The target was an SH3 domain-containing protein from Pseudomonadota.

Target sequence: MADPQNRERFELRRQSDALVYVFVRRARPDGTVGYQRQDQDLWIEHRPDWGWVAWDPESGSCTGRPWNVLPADQGDHPPEGDWVSRKGAKSYVYRLVYVS

Starting minibinder sequence: SAEEVDELTRRIIRVLKAANAIGASDELINKLVRLMFQVGEFRIKLKGLSPEEQRRRLEEHERRLRRLEREYERERARAEARARRRQ

Backbone model:
Amino acid sequence: MADPQNRERFELRRQSDALVYVFVRRARPDGTVGYQRQDQDLWIEHRPDWGWVAWDPESGSCTGRPWNVLPADQGDHPPEGDWVSRKGAKSYVYRLVYVS
Amino acid sequence: SAEEVDELTRRIIRVLKAANAIGASDELINKLVRLMFQVGEFRIKLKGLSPEEQRRRLEEHERRLRRLEREYERERARAEARARRRQ
């Protein structure tokens, strides 16, 4: 039976405009699996106690996360739905959608 | 407790969704998102804090949310008044 839902790629669709970021499922150097943004070395990754997040290693802080699913409810893949990010003083809302 | 912090997180999410639905100001949206991230960091650090410090920080974050809930209600009231005038 084919996988009924492909989890290899998703888009973060910014809700304030038409901007779309594409993330692709990839192995990380540490042997874990994450999703790398196609146009930059930016990752959505699973972190203990945080769940699935966009993480800034420079500041050691979470810069993006789903706002409608608590970490315990997220499972083995980034949840579809509403995500928020912070960039400096600005916040952005995205829709995460898996695509083929 | 962890349960109390998770409930606070759910309250923040409910207010954020409501504010987004009425087209609230960027300022209110940014404050709500900032609070959500700060409460998330608090949740991670929770086990390393004394029960007294946990309660103090929980009360602090709850006070901040109550202030933002009042800001939301004011923005909601203004939006409703404008909609009535356009009729």

All structures and effects on binding described here were computed, not measured.

## Mutant 1: E62L

Binder E62, on helix 3, had no stable contact with the target and was replaced by leucine. The substitution was predicted to be tolerated, and the starting design remained the incumbent, the best design so far. L62 did not engage the target either, which probably explained why losing the charge mattered so little.

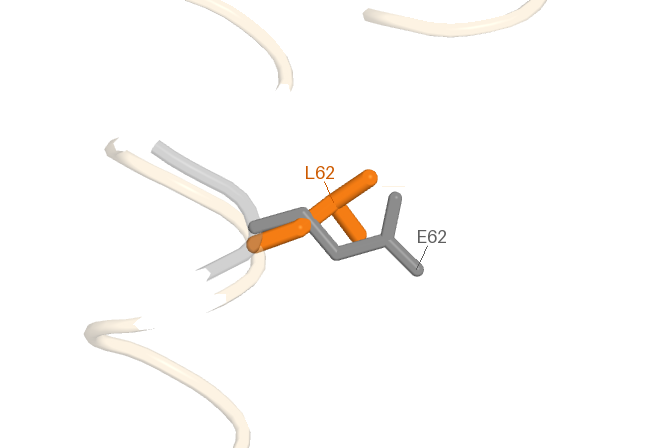
E62L, with no target residue near enough to draw; close-ups show the old side chain in gray, the new one in orange and target residues in blue. Throughout, dashed lines are the polar contacts of just the one model drawn; the discussion ignores those that don't recur across predictions.

## Mutant 2: N30A

On binder helix 2, N30 hydrogen-bonded to target S91, including its backbone. Shortening it to alanine left predicted affinity about level, and N30 was kept. A30 only grazed target A89 and S91. The hydrogen bonds apparently offered little net benefit, as can happen when water is an equally good partner.

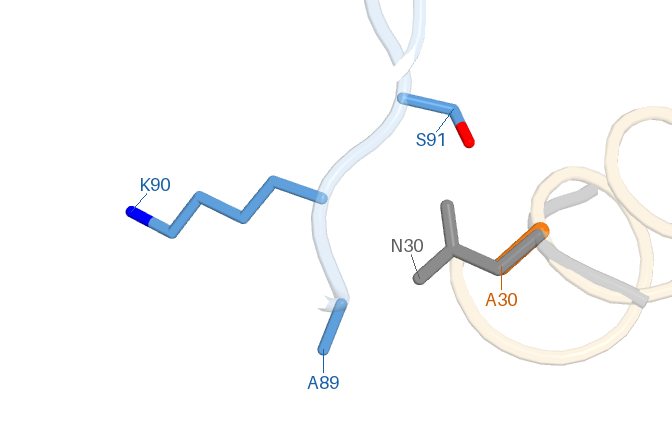
N30A beside target A89, K90 and S91.

## Mutant 3: V33I, F37A and E80K

V33I enlarged a binder residue lying against target V84 and S91, while F37A removed a ring spread over target C62, T63, G64, R65, V84 and R86. E80K reversed a charge outside the interface. Together they were predicted to weaken binding and were dropped. The binder could no longer be placed reliably on the target. Loss of the ring was the likeliest cause, although it was not tested alone.

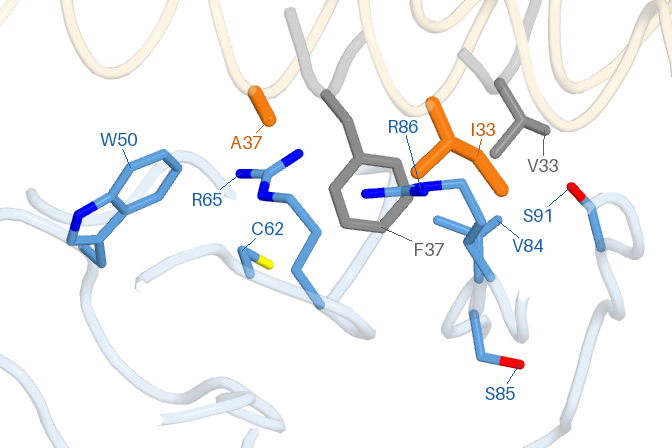
F37A and V33I with target W50, C62, R65, V84, S85, R86 and S91.

## Mutant 4: L16Y

Tyrosine replaced L16, which rested on target W67 from binder helix 1. Predicted affinity was essentially unchanged, so the incumbent stood. Y16 met target V93 and the binder shifted: its R43, I44 and K45 gained target L70, P71 and W50, respectively, while its T9 left L70 and its K17 left W67. These gains and losses may have cancelled out.

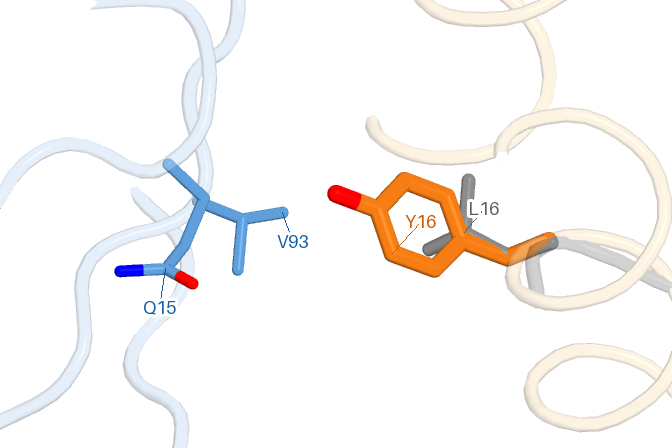
L16Y near target Q15 and V93, with the old binder overlaid on the new pose.

## Mutant 5: M36L

M36, on binder helix 2, lay against target R65 and W67 and was changed to leucine. This was predicted to strengthen binding, and the mutant became the incumbent. L36 made only light contact with target R65, W67 and V84, so added packing did not explain the gain. Leucine, being shorter and less flexible, may have been easier to accommodate.

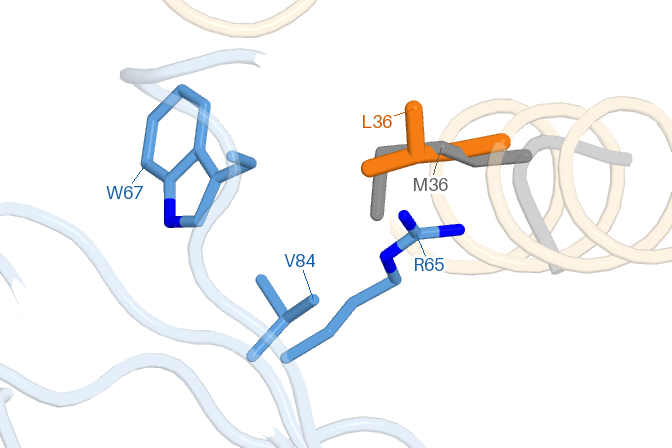
M36L among target R65, W67 and V84.

## Mutant 6: N20M

Binder N20, which brushed target W67 from helix 1, became methionine. Predicted affinity fell, and the substitution was set aside. M20 reached target V93, and binder I13 picked up target N68. These additional contacts did not account for the decline.

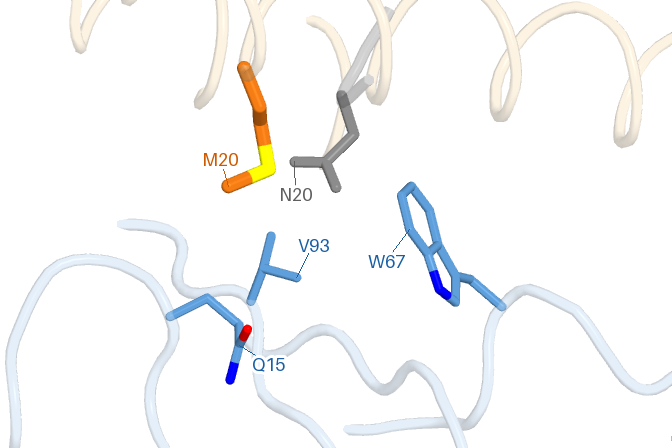
N20M with target Q15, W67 and V93.

## Mutant 7: D6L

In the incumbent, D6 on helix 1 leaned against target L70. Exchanging it for leucine was predicted to be damaging, and D6 stayed. Although leucine might seem a natural partner for L70, the new side chain formed no lasting target contact. Aspartate may also have steadied its own helix by pairing with binder R10, one turn away.

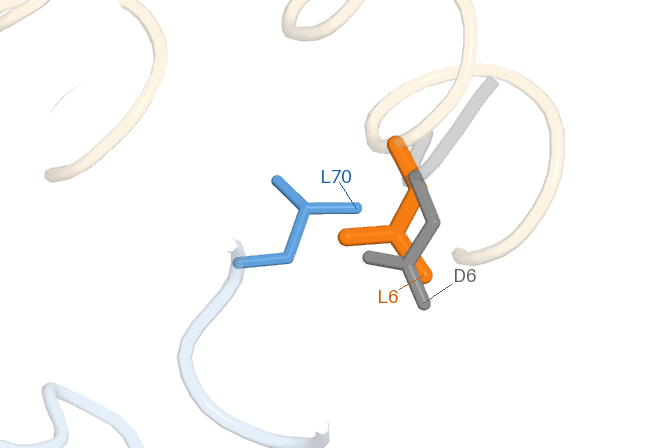
D6L alongside target L70.

## Mutant 8: R34E

R34E reversed the charge of a binder helix 2 residue that skimmed target R86. The mutant was predicted to bind more weakly and was not retained. E34 did form a salt bridge with R86, so the contacts left the result unexplained. In general, an exposed charge pair may not repay the cost of shedding water and immobilizing long side chains.

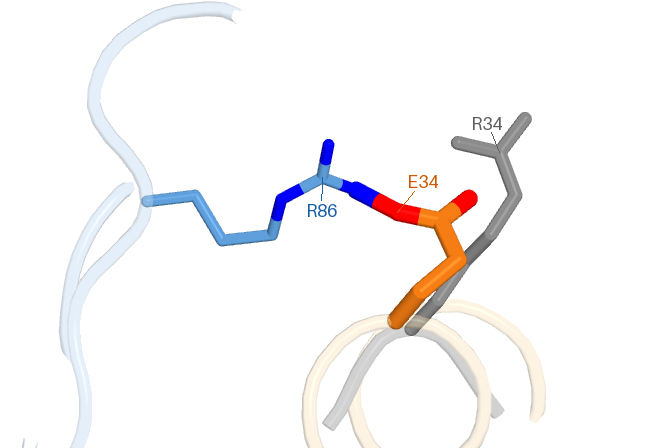
R34E opposite target R86.

## Mutant 9: I13W

Binder I13, on helix 1, sat against target W67 and was enlarged to tryptophan. Predicted affinity rose sharply, and W13 joined L36 in the incumbent. The indole kept the W67 contact and extended along target N68, V69 and L70. Its broad, flat surface probably covered this loop region more fully than a compact, branched side chain could.

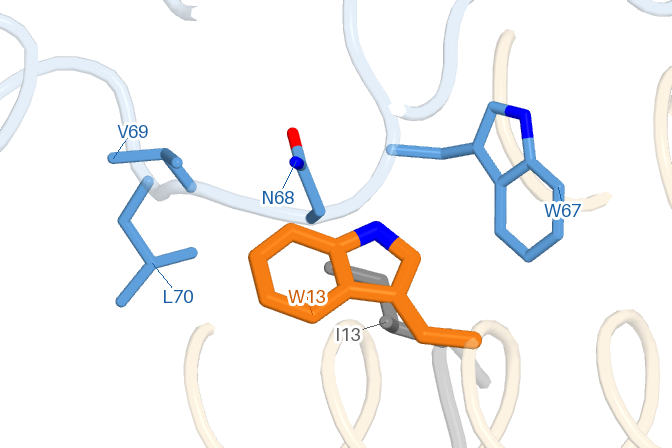
I13W with target W67, N68, V69 and L70.

## Mutant 10: R10L, W13I and R34W

R10L altered a binder residue in slight contact with target L70, and W13I removed the indole spanning target W67 to L70. R34W replaced an arginine pressed against the similarly charged target R86. The combination was predicted to be damaging and was discarded. Binder L10 had no consistent partner, I13 held only W67, and W34 lay on R86. Any relief of charge repulsion was plausibly outweighed by the lost loop coverage.

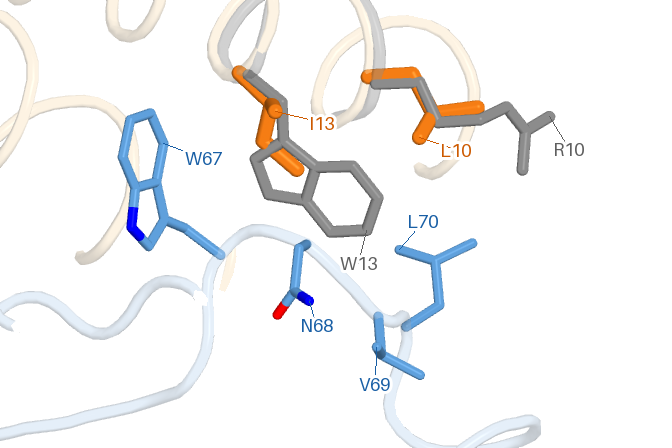
W13I and R10L near target W67, N68, V69 and L70.

## Mutant 11: E41D

E41, on binder helix 2, rested against target W50 and was shortened to aspartate. A steep fall in predicted affinity followed, so E41 was retained. D41 scarcely reached W50, although binder W13 gained a hydrogen bond to the backbone of target W67. Because the charge was unchanged, glutamate's extra reach was probably important, perhaps along with its greater preference for helices.

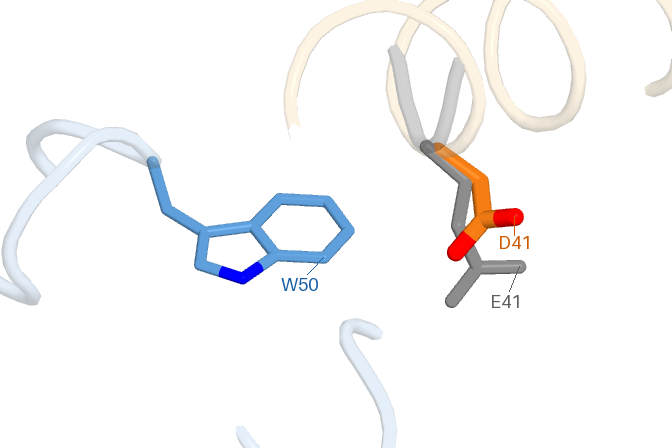
E41D next to target W50.

## Mutant 12: G40I

Isoleucine was introduced at binder G40, where helix 2 passed lightly over target W50 and R65. This was predicted to weaken binding greatly, and the incumbent was unchanged. I40 pressed on R65 and binder L36 gained target W67, but binder D6 and T9 lost target L70, and W13 lost target V69. The added bulk may have acted as a wedge, disturbing how helix 1 sat.

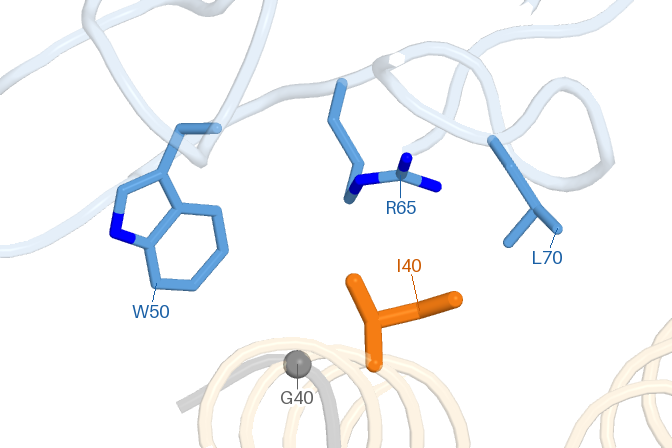
G40I with target W50, R65 and L70.

## Mutant 13: N20M, R34D and R82E

N20M and R82E changed binder residues that had no stable target contact in the incumbent, while R34D replaced the arginine beside target R86. The set was predicted to be highly advantageous, and all three substitutions were carried forward. M20 contacted target V93, D34 formed a salt bridge with R86, and E82 remained outside the interface. On binder helix 1, T9 and R10 gained target W67, W13 exchanged target N68 for D82, and D6 and T9 released target L70.

Turning repulsion into attraction may have helped, but R34E had also made that bridge and, like N20M alone, had lowered predicted affinity. The shorter aspartate, the presence of W13 or the combination itself could have made the difference, so no single substitution could be credited.

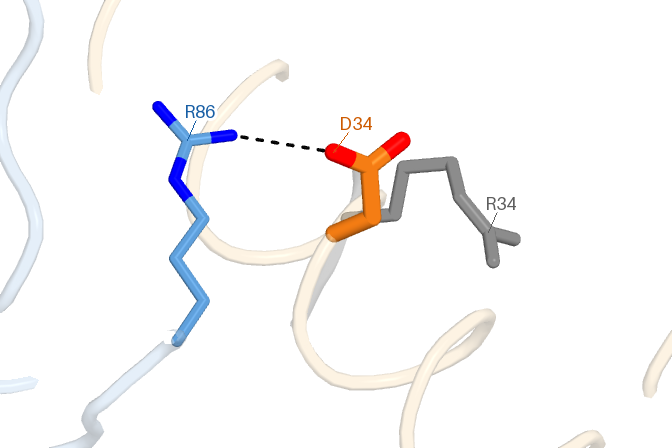
R34D opposite target R86.

## Mutant 14: W13F, I44V and Y72F

W13F reduced the binder ring that now touched target W67, D82 and V93, and I44V trimmed a side chain on target W50 and P71. Y72F removed a hydroxyl on helix 3, outside the interface. Predicted affinity dropped, and the incumbent was kept.

In a shifted pose, F13 lay along target W67 to L70, and V44 met target D49 and W50. Binder D6, T9 and R10 settled on L70, the latter two leaving W67, and binder D26 lost its salt bridge to target K90. The smaller side chains may have been unable to hold the previous arrangement, though their effects were not separated.

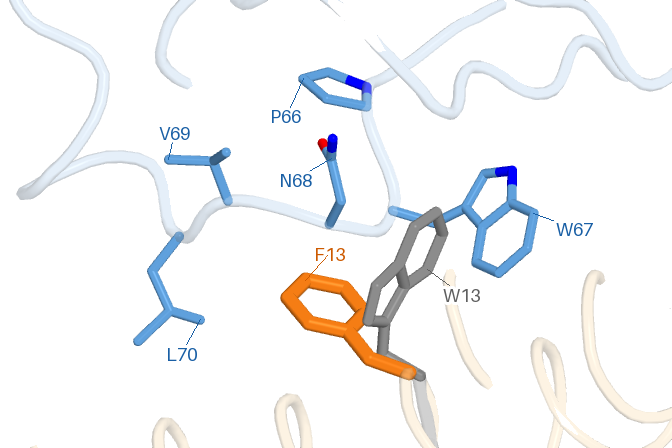
W13F near target P66 through L70, with the old binder overlaid on the new pose.

## Mutant 15: I44Y

Binder I44, touching target W50 and P71 from helix 2, became tyrosine. The substitution was predicted to be severely damaging and was not adopted. Y44 kept the same partners, and the backbone of binder L36 gained a hydrogen bond to target R65, so the contacts offered no clear explanation. The long, rigid ring may have fitted this site less comfortably.

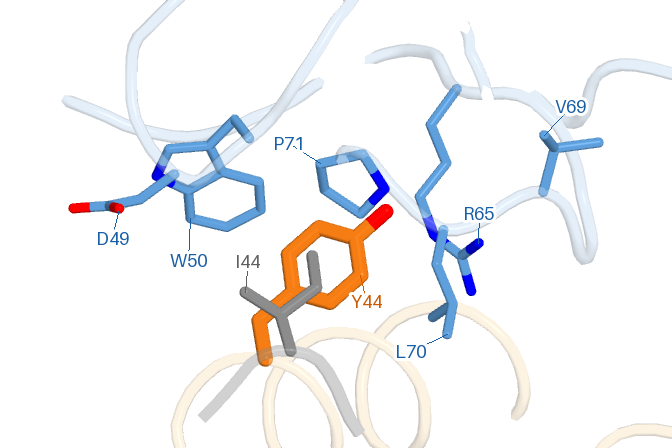
I44Y among target D49, W50, R65, V69, L70 and P71.

## Mutant 16: W13I, M20N and L36M

These substitutions restored the starting residues at binder W13, which contacted target W67, D82 and V93; M20, which also met V93; and L36, which grazed target V84. Predicted affinity fell markedly, and the reversions were rejected.

I13 touched target W67 and N68, N20 still reached V93, and M36 lay against target R65, W67 and V84. Among other changes, binder T9 and R10 left W67, and F37 lost target S85. The decline was consistent with undoing the earlier gains from I13W and M36L, but the contribution of M20 remained uncertain.

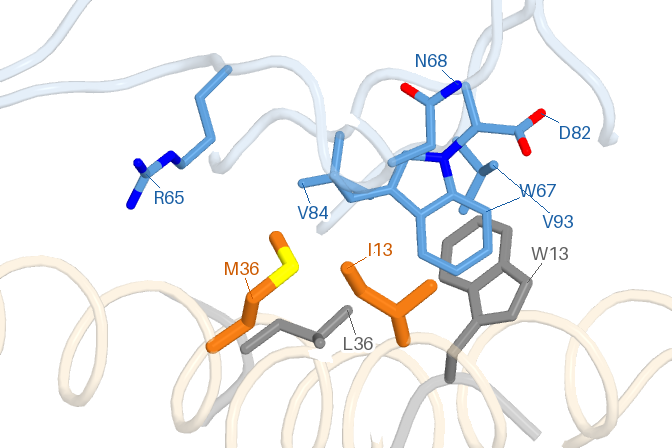
W13I and L36M with target R65, W67, N68, D82, V84 and V93.

## Mutant 17: I29M, F37W and R43D

On binder helix 2, I29M changed a residue that brushed target S91, and R43D replaced one resting on target L70. F37W enlarged the ring covering target C62 to R65 and V84 to R86. The mutant was predicted to bind far more weakly and did not displace the incumbent. No dependable bound structure emerged. Tryptophan may have been too large for the F37 site, although either accompanying substitution could have contributed.

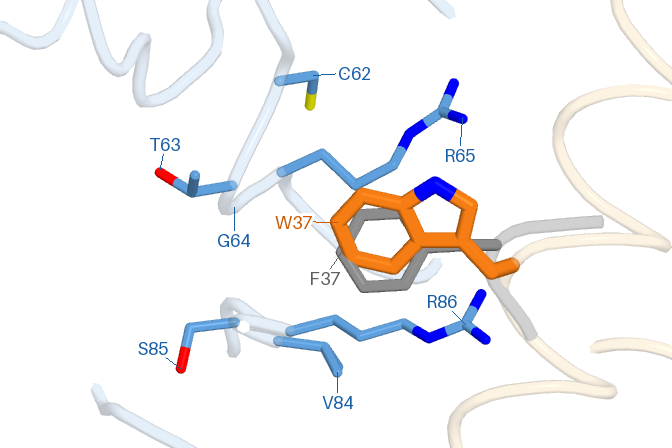
F37W with target C62 through R65 and V84 through R86.

## The resulting design

The best design was mutant 13, which carried I13W, N20M, R34D, M36L and R82E. Its interface was modelled with confidence, and it was predicted to bind far more strongly than the starting design.

Final sequence: SAEEVDELTRRIWRVLKAAMAIGASDELINKLVDLLFQVGEFRIKLKGLSPEEQRRRLEEHERRLRRLEREYERERARAEAEARRRQ

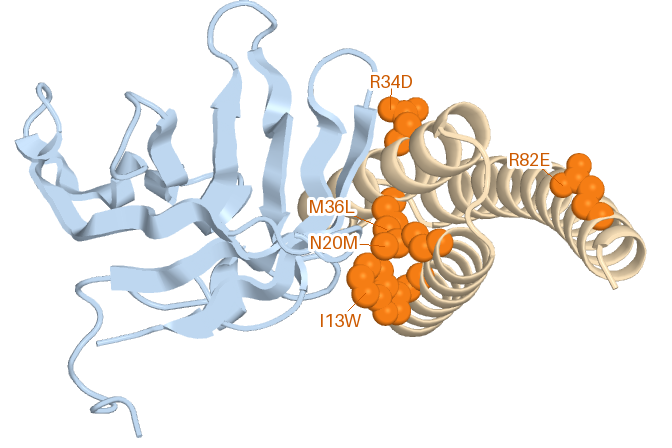
The whole final complex, with the target in pale blue, the binder in pale orange and side chains that differ from the start as orange spheres.

## What the target wanted from a binder

On binder helix 1, the predictions favored tryptophan at position 13, the only lone substitution to give a large gain. In the final model it lay against target W67, D82 and V93, with binder T9 and R10 also on W67 and M20 on V93.

On binder helix 2, they favored leucine at 36, glycine over a bulky residue at 40, and glutamate at 41, long enough to reach target W50. Isoleucine at 44 suited target W50 and P71. Phenylalanine at 37 covered the target's strands, and both mutants that replaced it, alongside other substitutions, lost a reliable pose. Binder D26 and D34 complemented target K90 and R86, although D34 and M20 were favored only as part of a combination with E82, with W13 already present. Binder positions 16, 30 and 62 tolerated the substitutions tried.

The predictions argued against leucine at binder position 6, isoleucine at 40, aspartate at 41, tyrosine at 44 and combinations that shrank W13. They also cautioned against assuming that a new salt bridge or hydrophobic contact was an improvement in itself.